The target is a DUF4440 domain-containing protein from Bacillaceae.

Target sequence: MKEIALKEHLYVLEEKLLQSDVRKSVIELEELLAHDFVEFGSSGGVFNKEITIGRLPNEETVGEMTITDFEIKLLAPHIVLTTFRLLKHKSMEYSLRSSIWKLTGEQWQMIFHQGTLSSN

Starting minibinder sequence: SRQEEIIAAVAEQIREVASAVPPQVQKNFLEQMRDVVSNGELSDARKIRLLEVHLRAARIEKARYAQ

Predicted starting complex, target first:
């Protein structure tokens, strides 16, 4: 996959994880999150796959979220770092995000995510 | 079949967990379970794996409301 196509594909996957219907779907979350997924949340919490699948459906509606400054870095043939800014419009909360995606077979899965609150 | 019996048993355990959480959370757990069980494109083996993940996730989330 060429880097431009890969960047667009991973952007789409990051946006899927923001969508309310995906966040409420065990099927979609199982496909997108690796079995060993870990997140360091912007609140300071640590979450794994099962915690995330239990929590996301029950989070209050966060409203529209916007990704900007989306970039990728190929760390290895099948391992990609994504970095981006996230704005949660309802709360006007800004954060910096990083994720590590790993290709297993034909499926990209997120193995790591970190959010850091920011002023903009 | 044996797989259908396992699906029913895990679904019942999810219902038991859901009965112990607030109504909005209960609704979400049951909708997630229904989405798996009723999905005609999933094999029974895959339904079992997804429901077991869901059950573990639901038990963890339930524990948050016991604090």

All structures and binding effects described here are computed predictions rather than measurements.

## Trial 1: V36->F

V36, on binder helix 2, rests against target I27. With V36->F, predicted affinity decreases relative to the starting design, which is retained. The ring touches target V26 as well as I27, while binder F29 gains contact with target G54 and binder E61 stops packing against target R55. The site may be too tight to hold a ring comfortably.

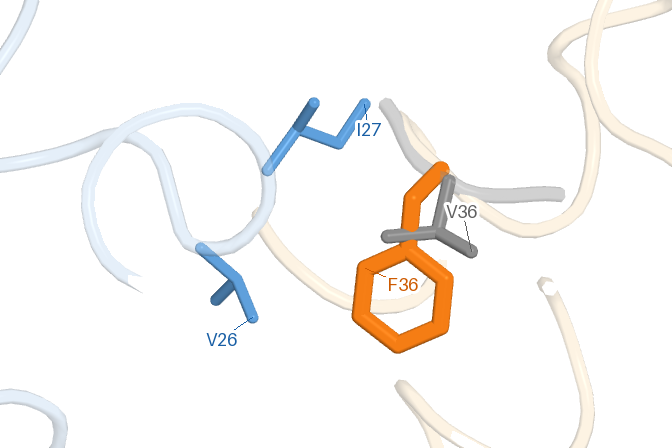
V36->F beside target V26 and I27, with the old side chain gray, the new one orange and target residues blue. In every panel, a dashed line is a polar contact in that particular model; some don't hold up in repeat predictions, and the text doesn't count them.

## Trial 2: Q26->R

Q26->R replaces a helix 2 residue that has no lasting target contact. Predicted affinity is essentially unchanged, and the change is not kept. Arginine does not engage the target either, which probably explains the result.

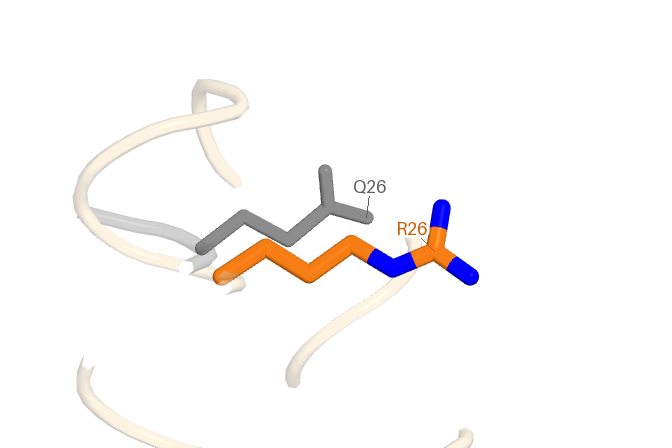
Q26->R, with no target residue near enough to draw.

## Trial 3: E5->R and H54->M

Binder E5, on helix 1, makes no stable target contact, and H54, on helix 3, only grazes target V26. Together, E5->R and H54->M are predicted to boost binding greatly, and both are carried forward.

M54 packs against target V26, while R5 stays off the interface. Binder Q32 gains a hydrogen bond to the target V26 backbone and shifts its packing from target P57 to S25. Binder F29 meets target G54, though binder I60 and E61 lose packing against target E50 and R55, respectively. A flexible, nonpolar methionine plausibly suits valine better than histidine does, but neither change is tested alone.

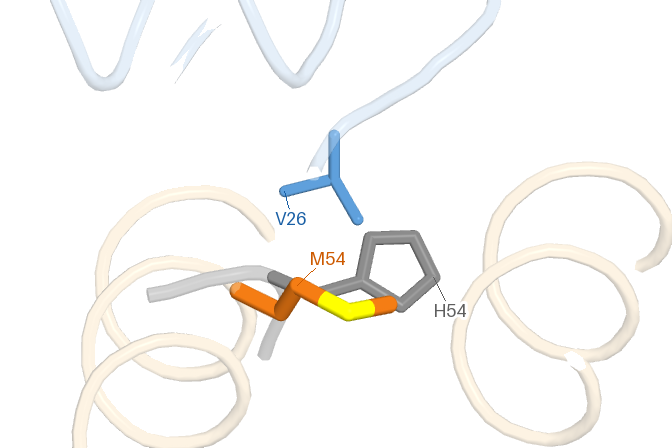
H54->M beside target V26.

## Trial 4: F29->Y and A57->M

F29 on binder helix 2 lies against target G54, and A57 on helix 3 against target E50. Predicted affinity decreases sharply with F29->Y and A57->M, so the trial 3 design stands. No reliable bound arrangement emerges. Both side chains grow, and either could crowd a close-fitting surface.

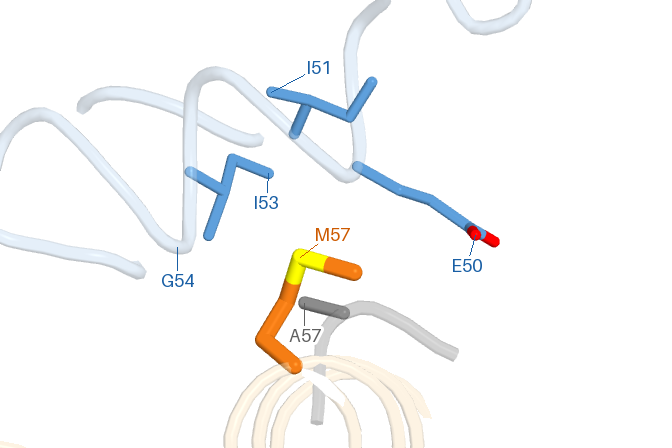
A57->M with target E50, I51, I53 and G54.

## Trial 5: L50->I

L50->I alters a helix 3 residue that touches target V26, I27 and E30. Predicted affinity increases, making this the best design so far and the new basis for comparison. Isoleucine keeps the same partners. Binder I60 regains target E50, and binder N28 loses packing against target N58 but still hydrogen-bonds to it. Branching nearer the backbone may improve the fit, although the contacts do not settle this.

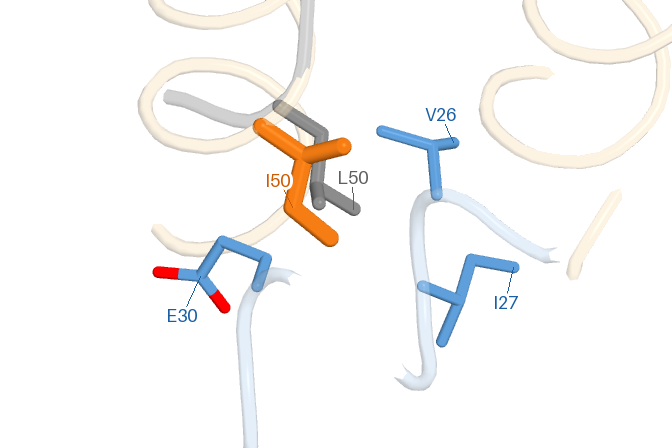
L50->I beside target V26, I27 and E30.

## Trial 6: N28->L

On binder helix 2, N28 leans on target P57 and hydrogen-bonds to target N58. N28->L is predicted to diminish binding greatly and is dropped. Leucine still touches P57, but its side chain cannot form the hydrogen bond, the likely source of the loss.

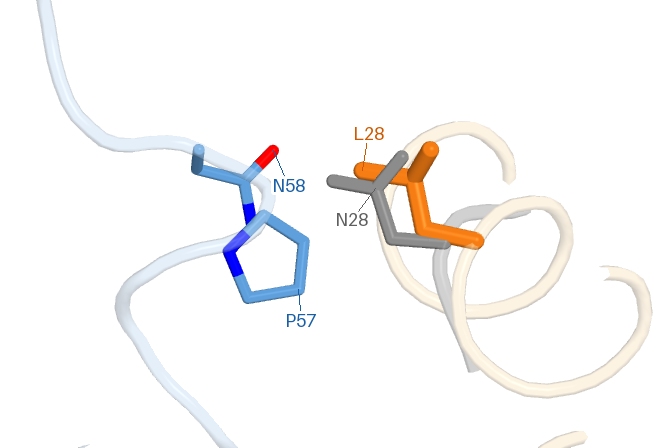
N28->L beside target P57 and N58.

## Trial 7: L42->F

L42 sits in a binder loop and contacts target I27. Predicted affinity decreases with L42->F, so leucine stays. The ring still reaches I27, but binder I50 loses that same partner and binder F29 loses target G54. The extra bulk may displace other parts of the interface.

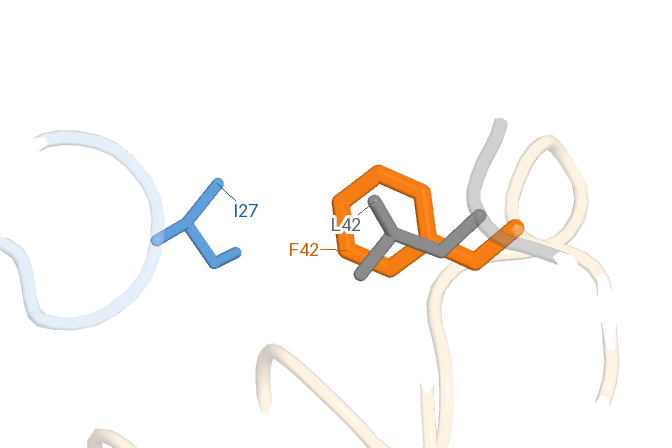
L42->F beside target I27.

## Trial 8: Q32->Y

Q32, on binder helix 2, hydrogen-bonds to the backbone of target K24 and V26 and packs against S25 and V26. Q32->Y brings a large decrease in predicted affinity and is discarded. The binder docks differently, with Y32 against target K73, L75 and L81. Tyrosine probably cannot reproduce the backbone bonds of the glutamine amide, which seem to help position the binder.

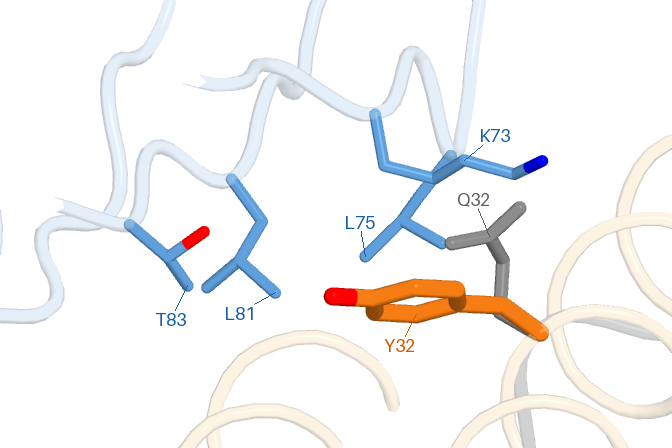
Q32->Y near target K73, L75, L81 and T83, with the old binder overlaid on the new pose.

## Trial 9: R46->Y

R46->Y replaces a helix 3 arginine that forms salt bridges with target E30 and E31. The change is predicted to diminish binding, and arginine is retained. The binder adopts another pose, in which Y46 touches target L96. Removing the positive charge likely releases an anchor to the acidic pair.

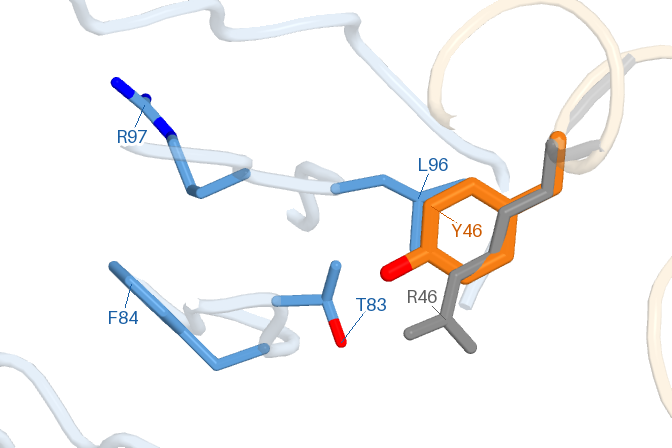
R46->Y near target T83, F84, L96 and R97, with the old binder overlaid on the new pose.

## Trial 10: N28->D and F29->V

These helix 2 changes affect N28, which contacts target P57 and N58, and F29, which covers target G54. Predicted affinity decreases steeply, and neither is kept. D28 only brushes P57 and N58, and V29 has no lasting target contact. Aspartate lacks the amide hydrogen-bond donor and valine lacks the ring's reach, so both may contribute.

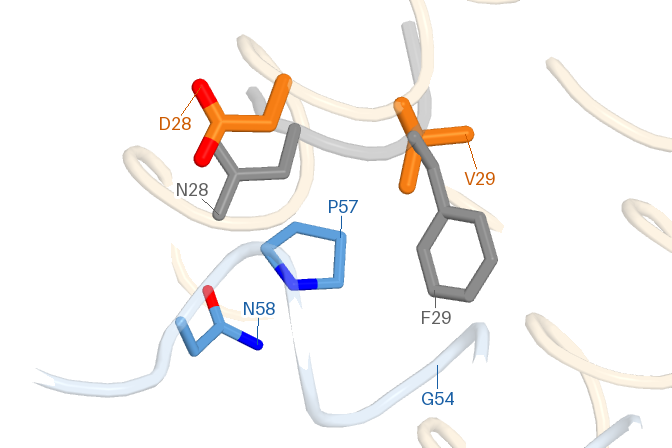
N28->D and F29->V with target G54, P57 and N58.

## Trial 11: L42->W and R46->Q

Binder loop residue L42 touches target I27, while R46 pairs with target E30 and E31. Combining L42->W with R46->Q is predicted to diminish binding, and the pair is set aside. The pose shifts, leaving W42 without a stable partner and Q46 against target L96. As in trial 9, the lost charge may be responsible, though the bulky tryptophan could also matter.

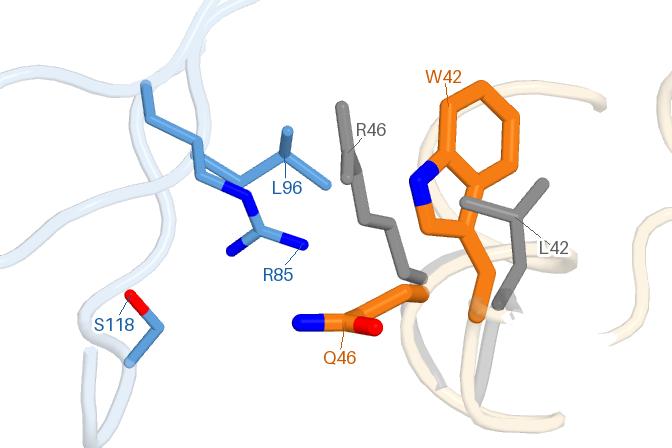
L42->W and R46->Q with target R85, L96 and S118, and the old binder overlaid on the new pose.

## Trial 12: I50->W and E61->L

On binder helix 3, I50 contacts target V26, I27 and E30, and E61 rests on target G54 and forms a salt bridge with R55. With I50->W and E61->L, predicted affinity decreases greatly, so both are dropped. The binder cannot be placed with confidence. Crowding by tryptophan and removal of the salt bridge are both plausible causes.

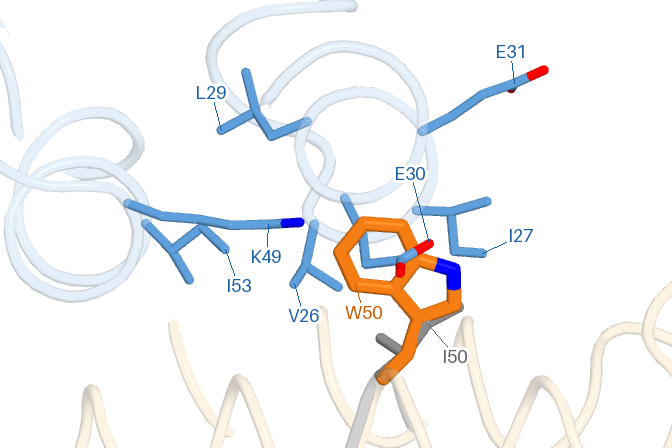
I50->W overlaid on the earlier pose, near target residues including V26, I27 and E30.

## Trial 13: A57->V and R64->Y

Binder A57 sits against target E50 and I53. Farther along helix 3, R64 packs against target R55 despite their like charges. A57->V with R64->Y is predicted to diminish binding severely, and neither is adopted.

V57 keeps alanine's partners, but Y64 makes no stable target contact. Binder N28, F29 and I60 lose packing against target P57, G54 and I51, respectively. Valine may wedge the surfaces apart, or arginine's packing may be worth more than relief from charge repulsion.

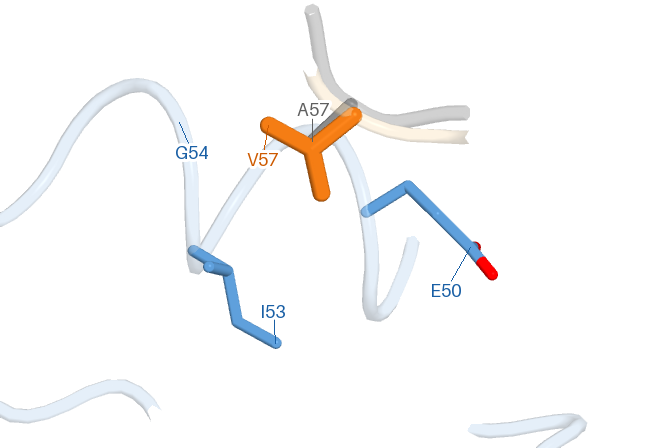
A57->V beside target E50, I53 and G54.

## Trial 14: I50->V and E61->D

This trial shortens two helix 3 residues: I50, which touches target V26, I27 and E30, and E61, which engages target G54 and R55. Predicted affinity decreases sharply, leaving the best design so far in place.

V50 loses I27, while D61 loses the salt bridge and scarcely reaches G54. Binder F29 and R64 also lose their target contacts, although binder V53 gains target I53. Aspartate may be too short to pair with R55, but this trial alone cannot separate the changes.

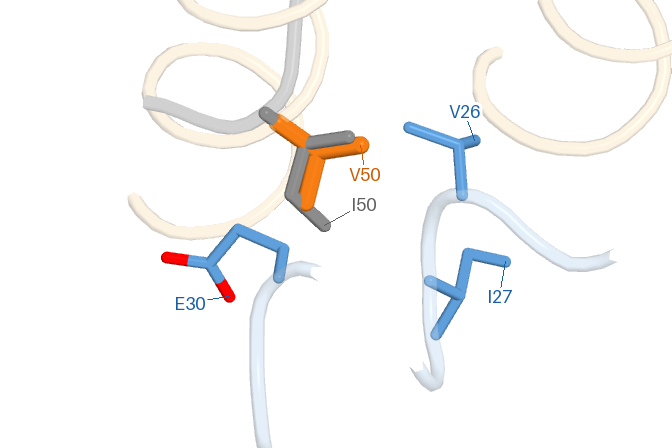
I50->V beside target V26, I27 and E30.

## Trial 15: V25->Q and N28->L

On binder helix 2, V25 only skims target N58, while N28 hydrogen-bonds to it and touches target P57. V25->Q with N28->L is predicted to diminish binding and is not carried forward. Q25 packs against N58 and hydrogen-bonds to the target G54 backbone, L28 keeps only P57, and binder F29 loses G54. The penalty is milder than for N28->L alone, suggesting that glutamine's new contacts partly compensate.

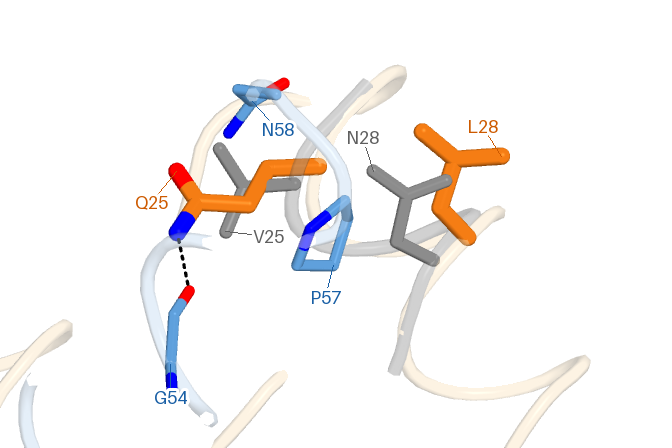
V25->Q and N28->L with target G54, P57 and N58.

## Trial 16: E52->R

E52, on binder helix 3, has no persistent target contact. E52->R leaves predicted affinity about the same, and glutamate stays. Arginine also finds no partner, so the charge here probably matters little to the interface.

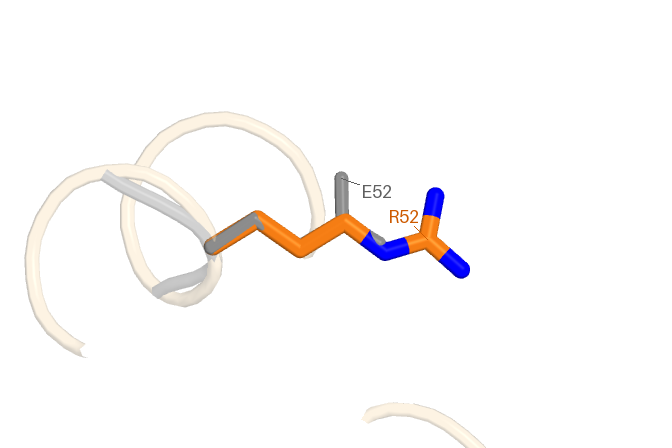
E52->R, with no target residue near enough to draw.

## Trial 17: I50->V

I50->V now comes alone, at the helix 3 position facing target V26, I27 and E30. Predicted affinity holds roughly level, and isoleucine is retained. Valine loses I27, but binder V53 picks up target K49, E50 and I53, perhaps offsetting that loss. This points to E61->D, alone or through the combination, as the likely problem in trial 14.

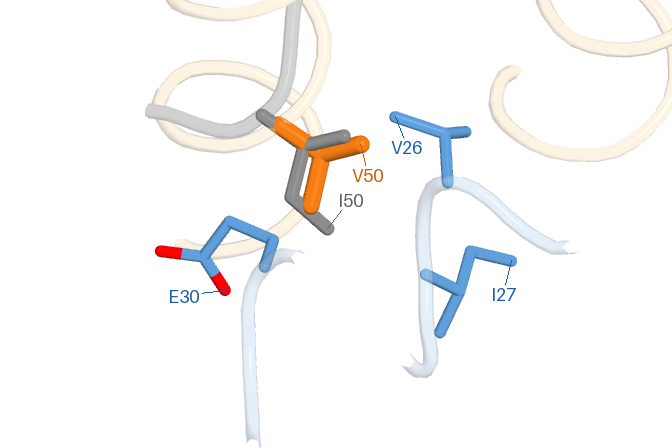
I50->V with target V26, I27 and E30.

## Trial 18: L42->A and A57->M

Binder L42 reaches target I27 from the loop, and A57 meets target E50 and I53 from helix 3. A large decrease in predicted affinity follows L42->A and A57->M, and both are discarded. No dependable pose is found, as in trial 4, which also includes A57->M. Crowding by methionine is a reasonable suspect, though trimming L42 may add to the loss.

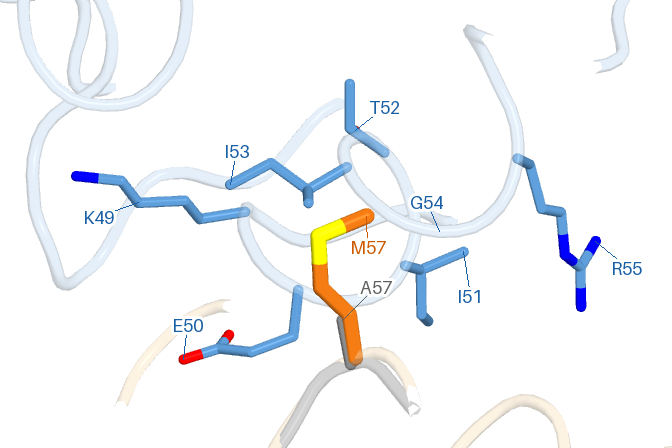
A57->M overlaid on the earlier pose, near target K49 through R55.

## Trial 19: R46->I and A57->D

On binder helix 3, R46 bridges to target E30 and E31, and A57 lies against target E50 and I53. R46->I and A57->D are predicted to diminish binding greatly, and neither is kept. The binder's placement becomes uncertain. The pair removes the salt bridges and would put a negative charge beside target E50, and either could disrupt the interface.

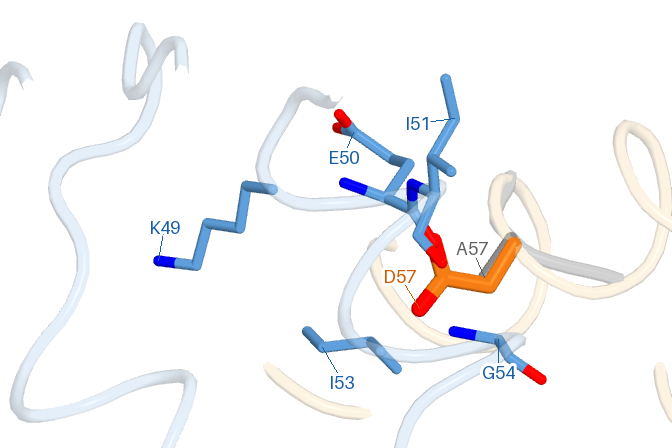
A57->D overlaid on the earlier pose, near target K49, E50, I51, I53 and G54.

## Final design

The best design overall comes from trial 5 and carries E5->R, H54->M and L50->I. Its predicted affinity is far above that of the starting design, and its interface is modelled with confidence.

Final sequence: SRQERIIAAVAEQIREVASAVPPQVQKNFLEQMRDVVSNGELSDARKIRILEVMLRAARIEKARYAQ

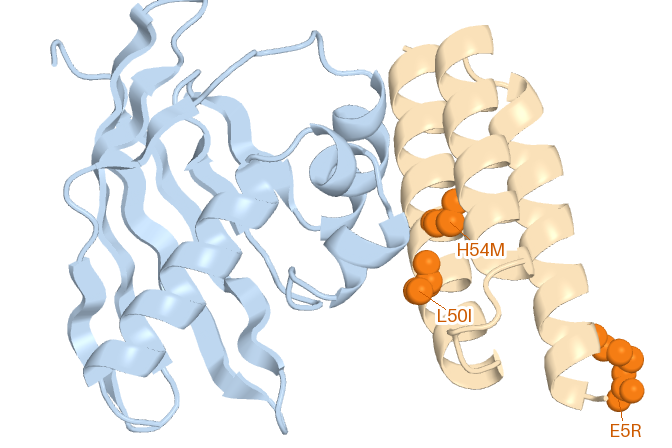
The final complex, with the target pale blue, the binder pale orange and side chains that differ from the start as orange spheres.

## What the predictions favor

Around target V26 and I27, the predictions favor nonpolar, nonaromatic binder side chains: V36, L42, a beta-branched isoleucine or valine at 50, and probably M54, whose benefit is seen only together with E5->R. Phenylalanine at 36 or 42 lowers predicted affinity even though it still touches the patch.

They also favor specific polar partners. Binder Q32 bonds to the backbone of target K24 and V26, binder N28 bonds to target N58, and binder R46 pairs with target E30 and E31. Tyrosine at 32 or 46 accompanies a different pose. At binder position 61, glutamate's length appears necessary to reach target R55.

Along target E50 to R55, the favored design keeps a small A57 and lays F29 against target G54. Every variant with a larger residue at binder position 57 has much lower predicted affinity, although each carries a second change. Binder R56, I60 and R64 complete this surface but are not tested individually, while arginine at the noncontacting positions 26 or 52 makes little difference. Overall, the predictions favor refining the nonpolar fit while avoiding extra bulk at close contacts and the loss of hydrogen bonds or salt bridges.